An arginine projects from a helix of the target, a thioredoxin from an unclassified Bacillota bacterium, with a lysine and several leucines nearby. This charged and greasy patch was the site for a nanobody. All structures and binding effects described here were inferred by computation, and none was observed experimentally.

Target sequence: MKNKVMILENESQFHQMMETQNTFIMYFTTPDCGVCKVLYPRLLELHKGFDYSLLKIDASTFTELSGQYLVFAVPTVLIIHDKKEVLRESRYIDFNKIDRLLNLLSD

Starting nanobody: QVQLVESGGGLVQPRGSLRLSCAASGFLSSIDFLSWYRQAPGKEREMVSTIFIPGGITNYSDSVKGRFTISRDNAKNTVYLHMNSLKPEDTAVYYCNAETRGGNPWGQGTQVTVSS

Predicted starting complex, target first:
Amino acid sequence: MKNKVMILENESQFHQMMETQNTFIMYFTTPDCGVCKVLYPRLLELHKGFDYSLLKIDASTFTELSGQYLVFAVPTVLIIHDKKEVLRESRYIDFNKIDRLLNLLSD
Amino acid sequence: QVQLVESGGGLVQPRGSLRLSCAASGFLSSIDFLSWYRQAPGKEREMVSTIFIPGGITNYSDSVKGRFTISRDNAKNTVYLHMNSLKPEDTAVYYCNAETRGGNPWGQGTQVTVSS
């Protein structure tokens, strides 16, 4: 499954992703987050270079899921690998670090 | 600032084993990646193995997969390269490199020679 971008609509989609995908990216946003809107295109462009799914999550709608991952600020990027959080970037997202780690995981 | 010191190089027979050490000092919380590179005479420096320090994710070049293992000892701030099944082609100066917020320093290198 290549370059799949999913906007989360229910929690069963998240659980299916955890069960079926070894590595994926979570992007926590809210509708009112201007910075999230500015940074989303940068994440999409970076994501094009990889085969991992990108799951966009409205933290104001999915408050229980956001709380489970201790996401208290947006934007937040998480990378999940082997069912574990291996990277967390919030507010001032270091896209070079994300790119470097995704390359390391893809090799 | 981060400083790196390699050690553990030497002369070893083919199919032998060796452990290299990369001791880190200085601003250690800034380190995101630690890597081993090597450079044989007349060749370009090439990546051998990398570890992502916060997440523990590792990777290896194709030429060393299955033979080399990168690991770390957080208490000693040291990263190891465990080299097994050594070949003459592994003869090189091995360098440790850190990728940090403040720069990407290199160690001075340690010589590994695999005799024929």

Numbering runs sequentially along each chain, without an antibody scheme. At the start, binder F33 in CDR1 lay against target R100, L101 and L104, while binder D32 and E99 formed salt bridges with target K97 and R100, respectively. CDR2 covered the leucines and reached target H81, V86 and D107. Each replacement below was made in the binder, starting from the best design so far and judged against it.

With F33Q, the modelled interface deteriorated sharply. The phenylalanine had rested on target L101, L104 and R100, and with glutamine no reliable pose emerged. A polar amide is probably a poor substitute for a ring on this greasy surface. The starting design stayed in place.

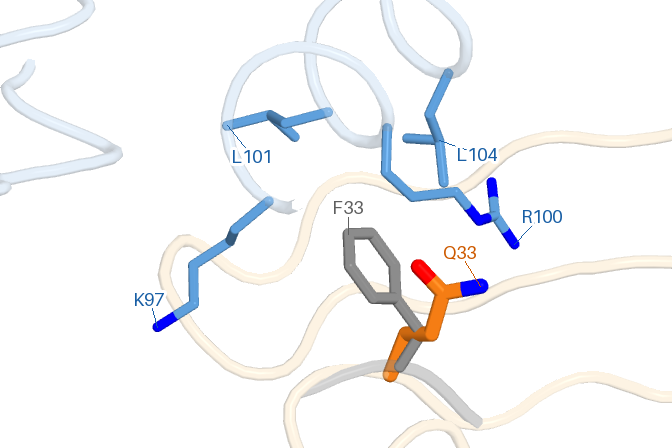
F33Q laid onto the earlier pose, with the old side chain gray, the new one orange and target K97, R100, L101 and L104 blue. In every panel, a dashed line is a polar contact in that particular model; the text follows the consensus of the predictions, so the two can differ.

G55A and T58I, both in CDR2, improved the modelled interface. Glycine had only grazed target V86, whereas alanine packed against it, a plausible use for a methyl group beside a valine. Binder I58 made no lasting contact where threonine had brushed target L104, and binder I57 lost touch with target L101. Neither replacement could be credited alone, and both were carried forward.

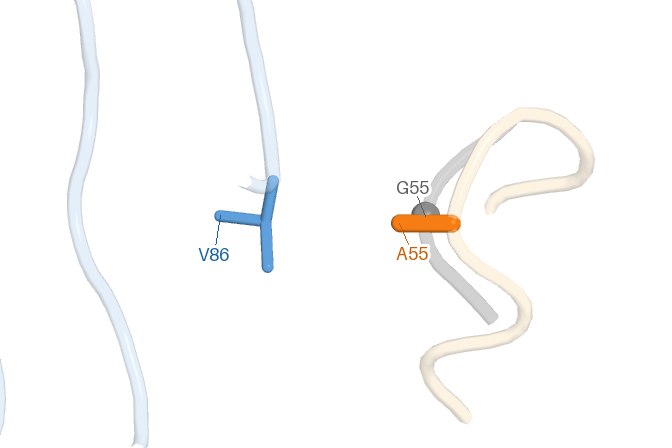
G55A beside target V86.

The modelled interface improved again with S29D, T50S and I57L. In CDR2, position 50 traded packing on target L104 for a hydrogen bond to target R100, while L57 kept the contact with target V86 but gave up L105. Position 29 in CDR1 had no steady contact either way, and binder N59 lost a hydrogen bond to the target's L104 backbone. The new bond to the arginine may have outweighed these losses. This became the best design so far.

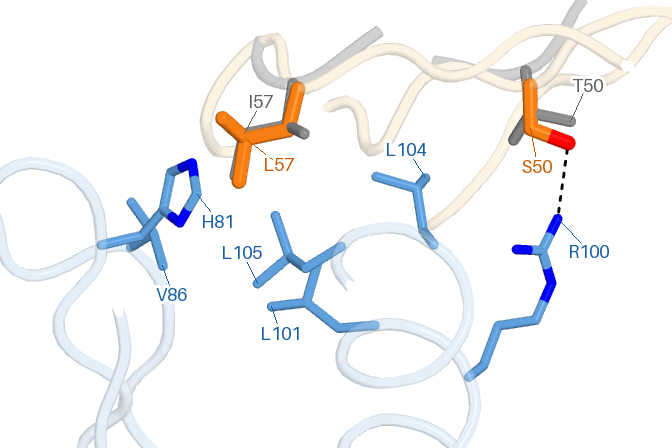
I57L and T50S with target V86, R100, L104 and L105.

A55I with N59L caused a large deterioration in the modelled interface. I55 only skimmed target H81, V86 and L105, and L59 lacked the asparagine's hydrogen bond to target D107. The pose shifted, bringing binder D32 near the like charge of target E89 and breaking the hydrogen bond from binder S35 to target R100. Crowding at 55 or lost polarity at 59 could have been responsible, and neither replacement was kept.

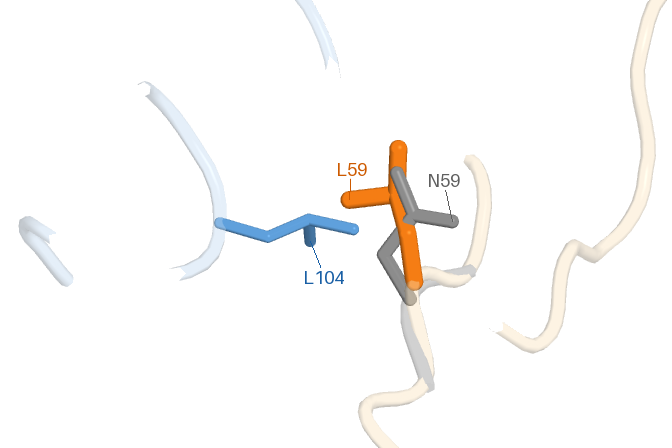
N59L near target L104, with the old binder laid onto the new pose.

Under S50T, L57I and N104S, the modelled interface deteriorated. T50 returned to packing on target L104 in place of bonding to R100, and I57 touched target L104 and L105 as well as V86. Binder position 104 in CDR3 had no steady contact before or after. The extra packing apparently did not make up for the hydrogen bond, and the design was dropped.

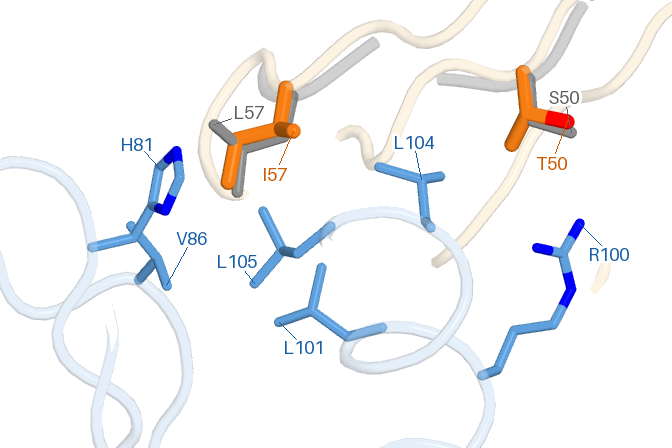
L57I and S50T with target V86, R100, L104 and L105.

D32Q, F52I and E99V together made the modelled interface deteriorate severely, leaving no dependable pose. They removed the acids paired with target K97 and R100, along with the CDR2 ring that lay on target L101. Any of these losses could have mattered, and the design was discarded.

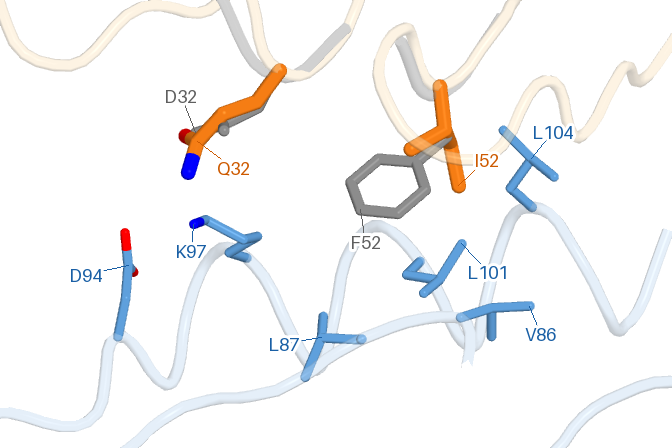
D32Q and F52I laid onto the earlier pose, near target K97, L101 and L104.

E99W alone brought a steep deterioration of the modelled interface. The CDR3 glutamate had both packed against target R100 and balanced its charge, and the tryptophan design could not be placed with confidence. The missing charge, the added bulk or both may explain this. Glutamate was retained.

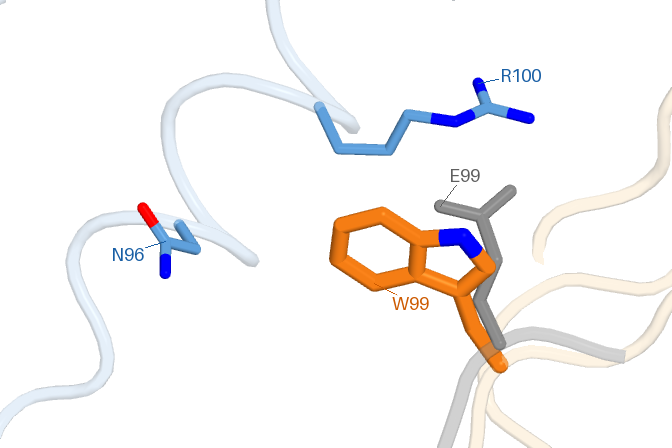
E99W laid onto the earlier pose, beside target N96 and R100.

When N59H accompanied E99W, the modelled interface also deteriorated greatly. A shifted pose emerged, with W99 against target N96 and R100 but no salt bridge. H59 still lay on target L104 and D107, without the hydrogen bond. Packing seemed a poor exchange for these polar links, and the pair was set aside.

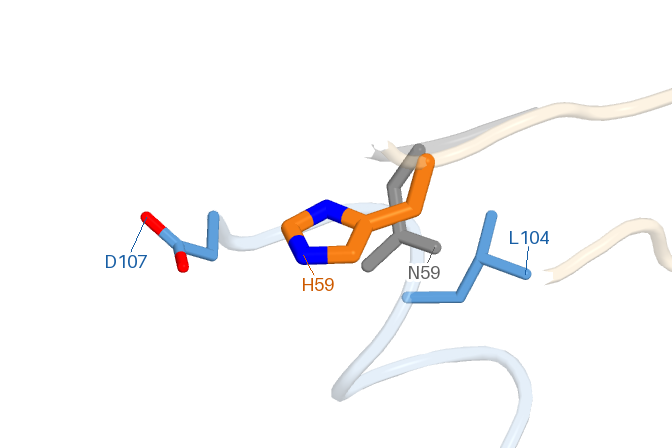
N59H beside target L104 and D107.

The modelled interface deteriorated heavily with A55S and L57F. Alanine and leucine had both packed on target V86, and their replacements yielded no trustworthy pose. A hydroxyl may be unwelcome beside the valine, or the ring too large for the space. Both were left behind.

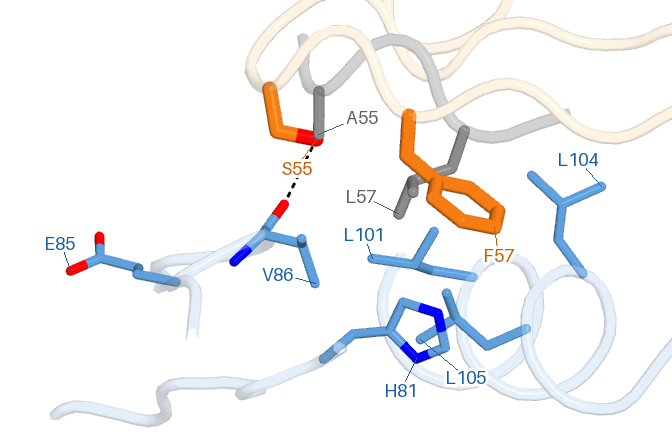
L57F and A55S with target H81, V86 and L105.

N59H paired with E99D led the modelled interface to deteriorate. The shorter acid kept its packing and salt bridge with target R100, but binder S50 lost its hydrogen bond to that arginine. H59 touched target L104 and no longer engaged D107. Preserving the charge at 99 may have limited the damage, though the best design so far stood.

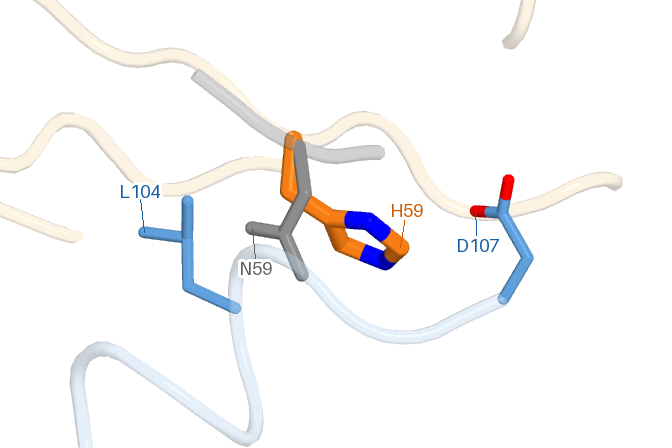
N59H with target L104 and D107.

For D32Y and S35G, both in CDR1, the deterioration of the modelled interface was large, and no convincing pose remained. Tyrosine could not reproduce the salt bridge to target K97, and glycine had no hydroxyl to offer target R100. Their separate costs were unknown, and neither was adopted.

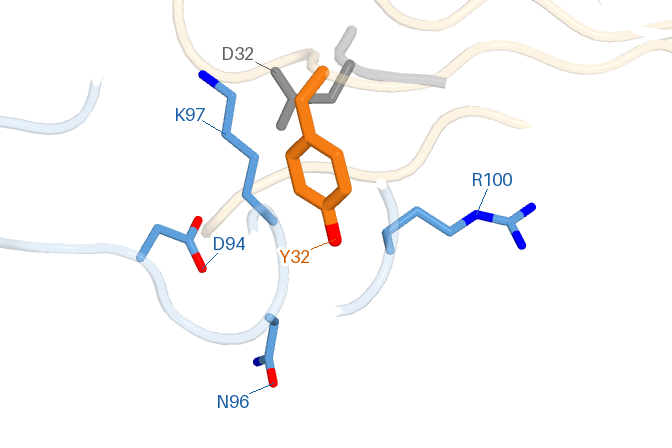
D32Y among target D94, N96, K97 and R100.

A55G and L57I made the modelled interface deteriorate drastically. Glycine scarcely reached target V86, where alanine had packed, although I57 spread over target H81, V86, L104 and L105. The loss was milder when L57I had appeared with alanine still at 55, which suggested that the methyl group mattered, though the accompanying replacements differed. A55 and L57 stayed.

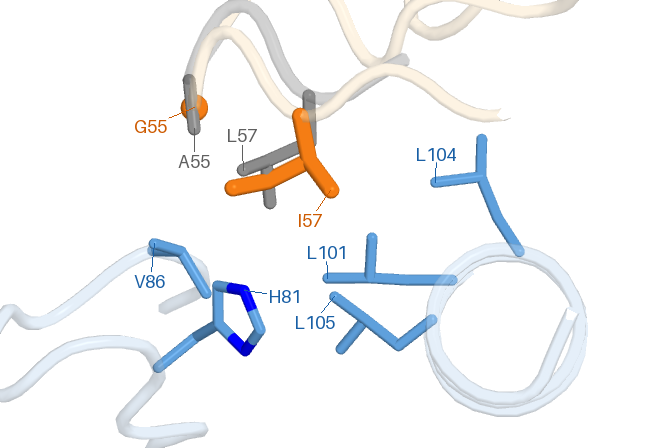
L57I and A55G with target H81, V86, L104 and L105.

With D32Y, E99W and R101D, the modelled interface deteriorated badly and gave no reliable pose. Binder R101 in CDR3 had sat near the like charge of target K97, so an acid there might have eased repulsion. However, the partners of both target K97 and R100 were removed at the same time, and E99W had been damaging by itself. The design was dropped, revealing little about R101D.

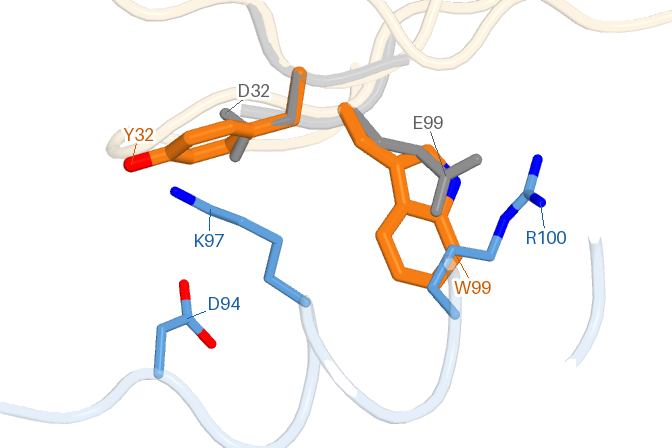
E99W and D32Y laid onto the earlier pose, near target D94, K97 and R100.

T100Y in CDR3 improved the modelled interface. Neither threonine nor tyrosine made steady contact with the target, but neighbouring binder R101 gained a hydrogen bond to the backbone of target Y92. The effect was presumably indirect, perhaps through the shape of the loop. This became the best design so far.

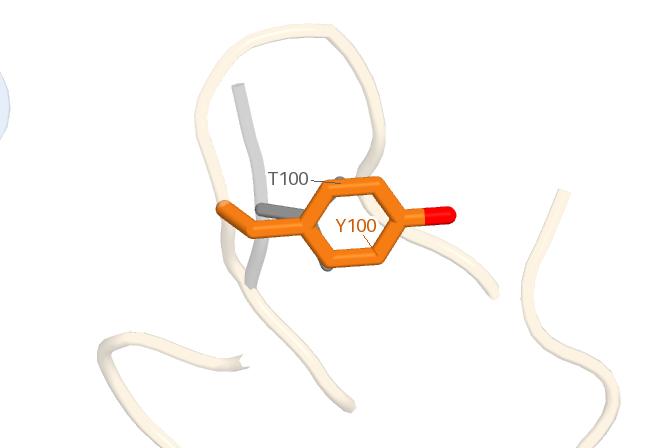
T100Y, with no target residue close enough to be drawn.

The modelled interface deteriorated with L57M and N59S. Methionine kept the contacts that leucine now made with target H81 and V86, and added L101 and L105. The shorter serine stayed on target L104 but lost D107 and its hydrogen bond. Broader packing again seemed not to compensate for a polar link, and the design was not kept.

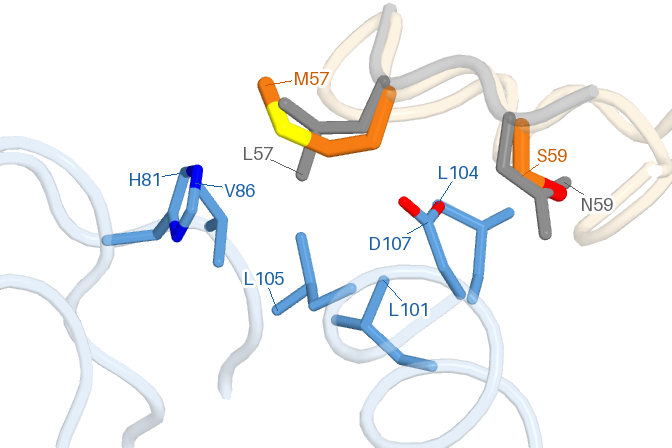
L57M and N59S with target H81, V86, L104, L105 and D107.

Combining S50T, L57I and E99D produced a deterioration in the modelled interface. T50 again exchanged the hydrogen bond to target R100 for packing on L104, and I57 left target H81 while gaining L104 and L105. D99 held the salt bridge but no longer packed on R100. A looser hold on the arginine was a plausible cause, and none of these was carried forward.

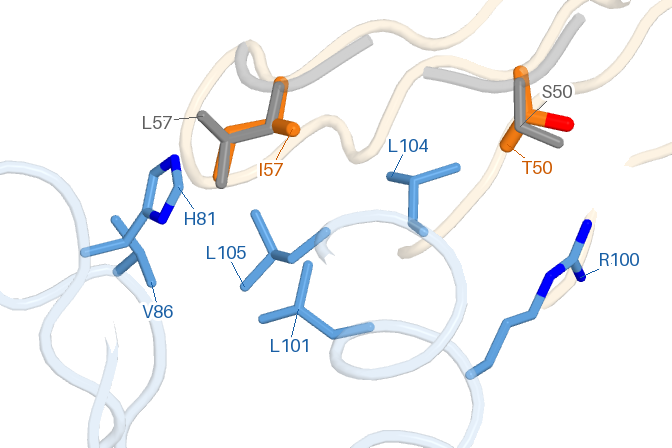
L57I and S50T near target H81, V86, R100 and L104.

After L57M, I58R and E99M, the modelled interface deteriorated sharply, with no credible pose. L57 had packed on target H81 and V86, and I58 had just brushed L104. Methionine at 99 could not form the salt bridge to target R100, a likely contributor given the result of E99W, though it was not isolated here. The best design so far was unchanged.

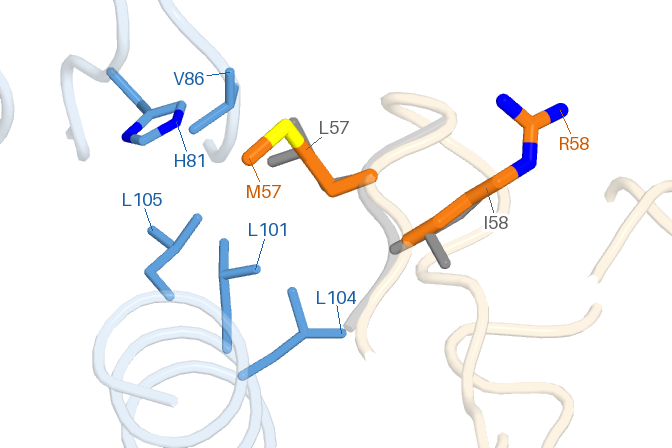
L57M and I58R laid onto the earlier pose, near target H81, V86 and L104.

F33Y, S50Y and R101S made the modelled interface deteriorate severely, and the binder could not be confidently placed. A hydroxyl was added to the ring lying on target K97, R100, L101 and L104. The small serine bonded to target R100 became a bulky aromatic, and the arginine bonded to the target's Y92 backbone was removed. Crowding and lost hydrogen bonds were both possible causes, and the design was discarded.

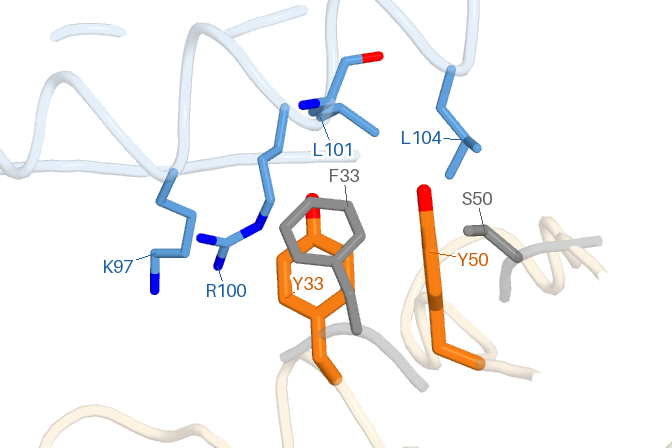
F33Y and S50Y with target K97, R100, L101 and L104.

The best design overall carried S29D, T50S, G55A, I57L, T58I and T100Y. Its modelled interface was greatly improved over the start and was predicted with confidence.

Final nanobody: QVQLVESGGGLVQPRGSLRLSCAASGFLDSIDFLSWYRQAPGKEREMVSSIFIPAGLINYSDSVKGRFTISRDNAKNTVYLHMNSLKPEDTAVYYCNAEYRGGNPWGQGTQVTVSS

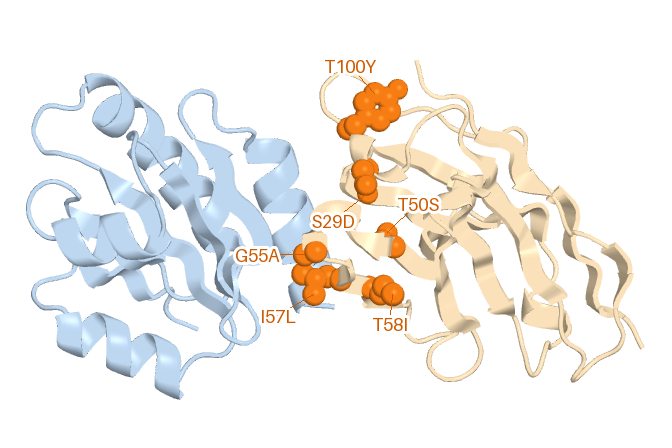
The whole final complex, with the target pale blue, the binder pale orange and side chains that differ from the start as orange spheres.

The predictions favor a binder that surrounds target R100 with polar partners: glutamate at 99 for the salt bridge, and serines at 35 and 50 for hydrogen bonds. They also favor aspartate at 32 facing target K97, and phenylalanines at 33 and 52 over the helix around target L101. Near target V86, small nonpolar alanine at 55 and leucine at 57 fared best, while asparagine at 59 supplied the hydrogen bond to target D107. Tyrosine at binder position 100 appeared to help indirectly, with binder R101 reaching the target's Y92 backbone.

The clearest replacements to avoid, each tested alone, are F33Q and E99W. On the less direct evidence of combined replacements, the predictions also disfavor neutral residues at 32 and 99, bulky rings at 50 and 57, departures from alanine at 55, and giving up hydrogen bonds to target R100 or D107 for extra hydrophobic contact.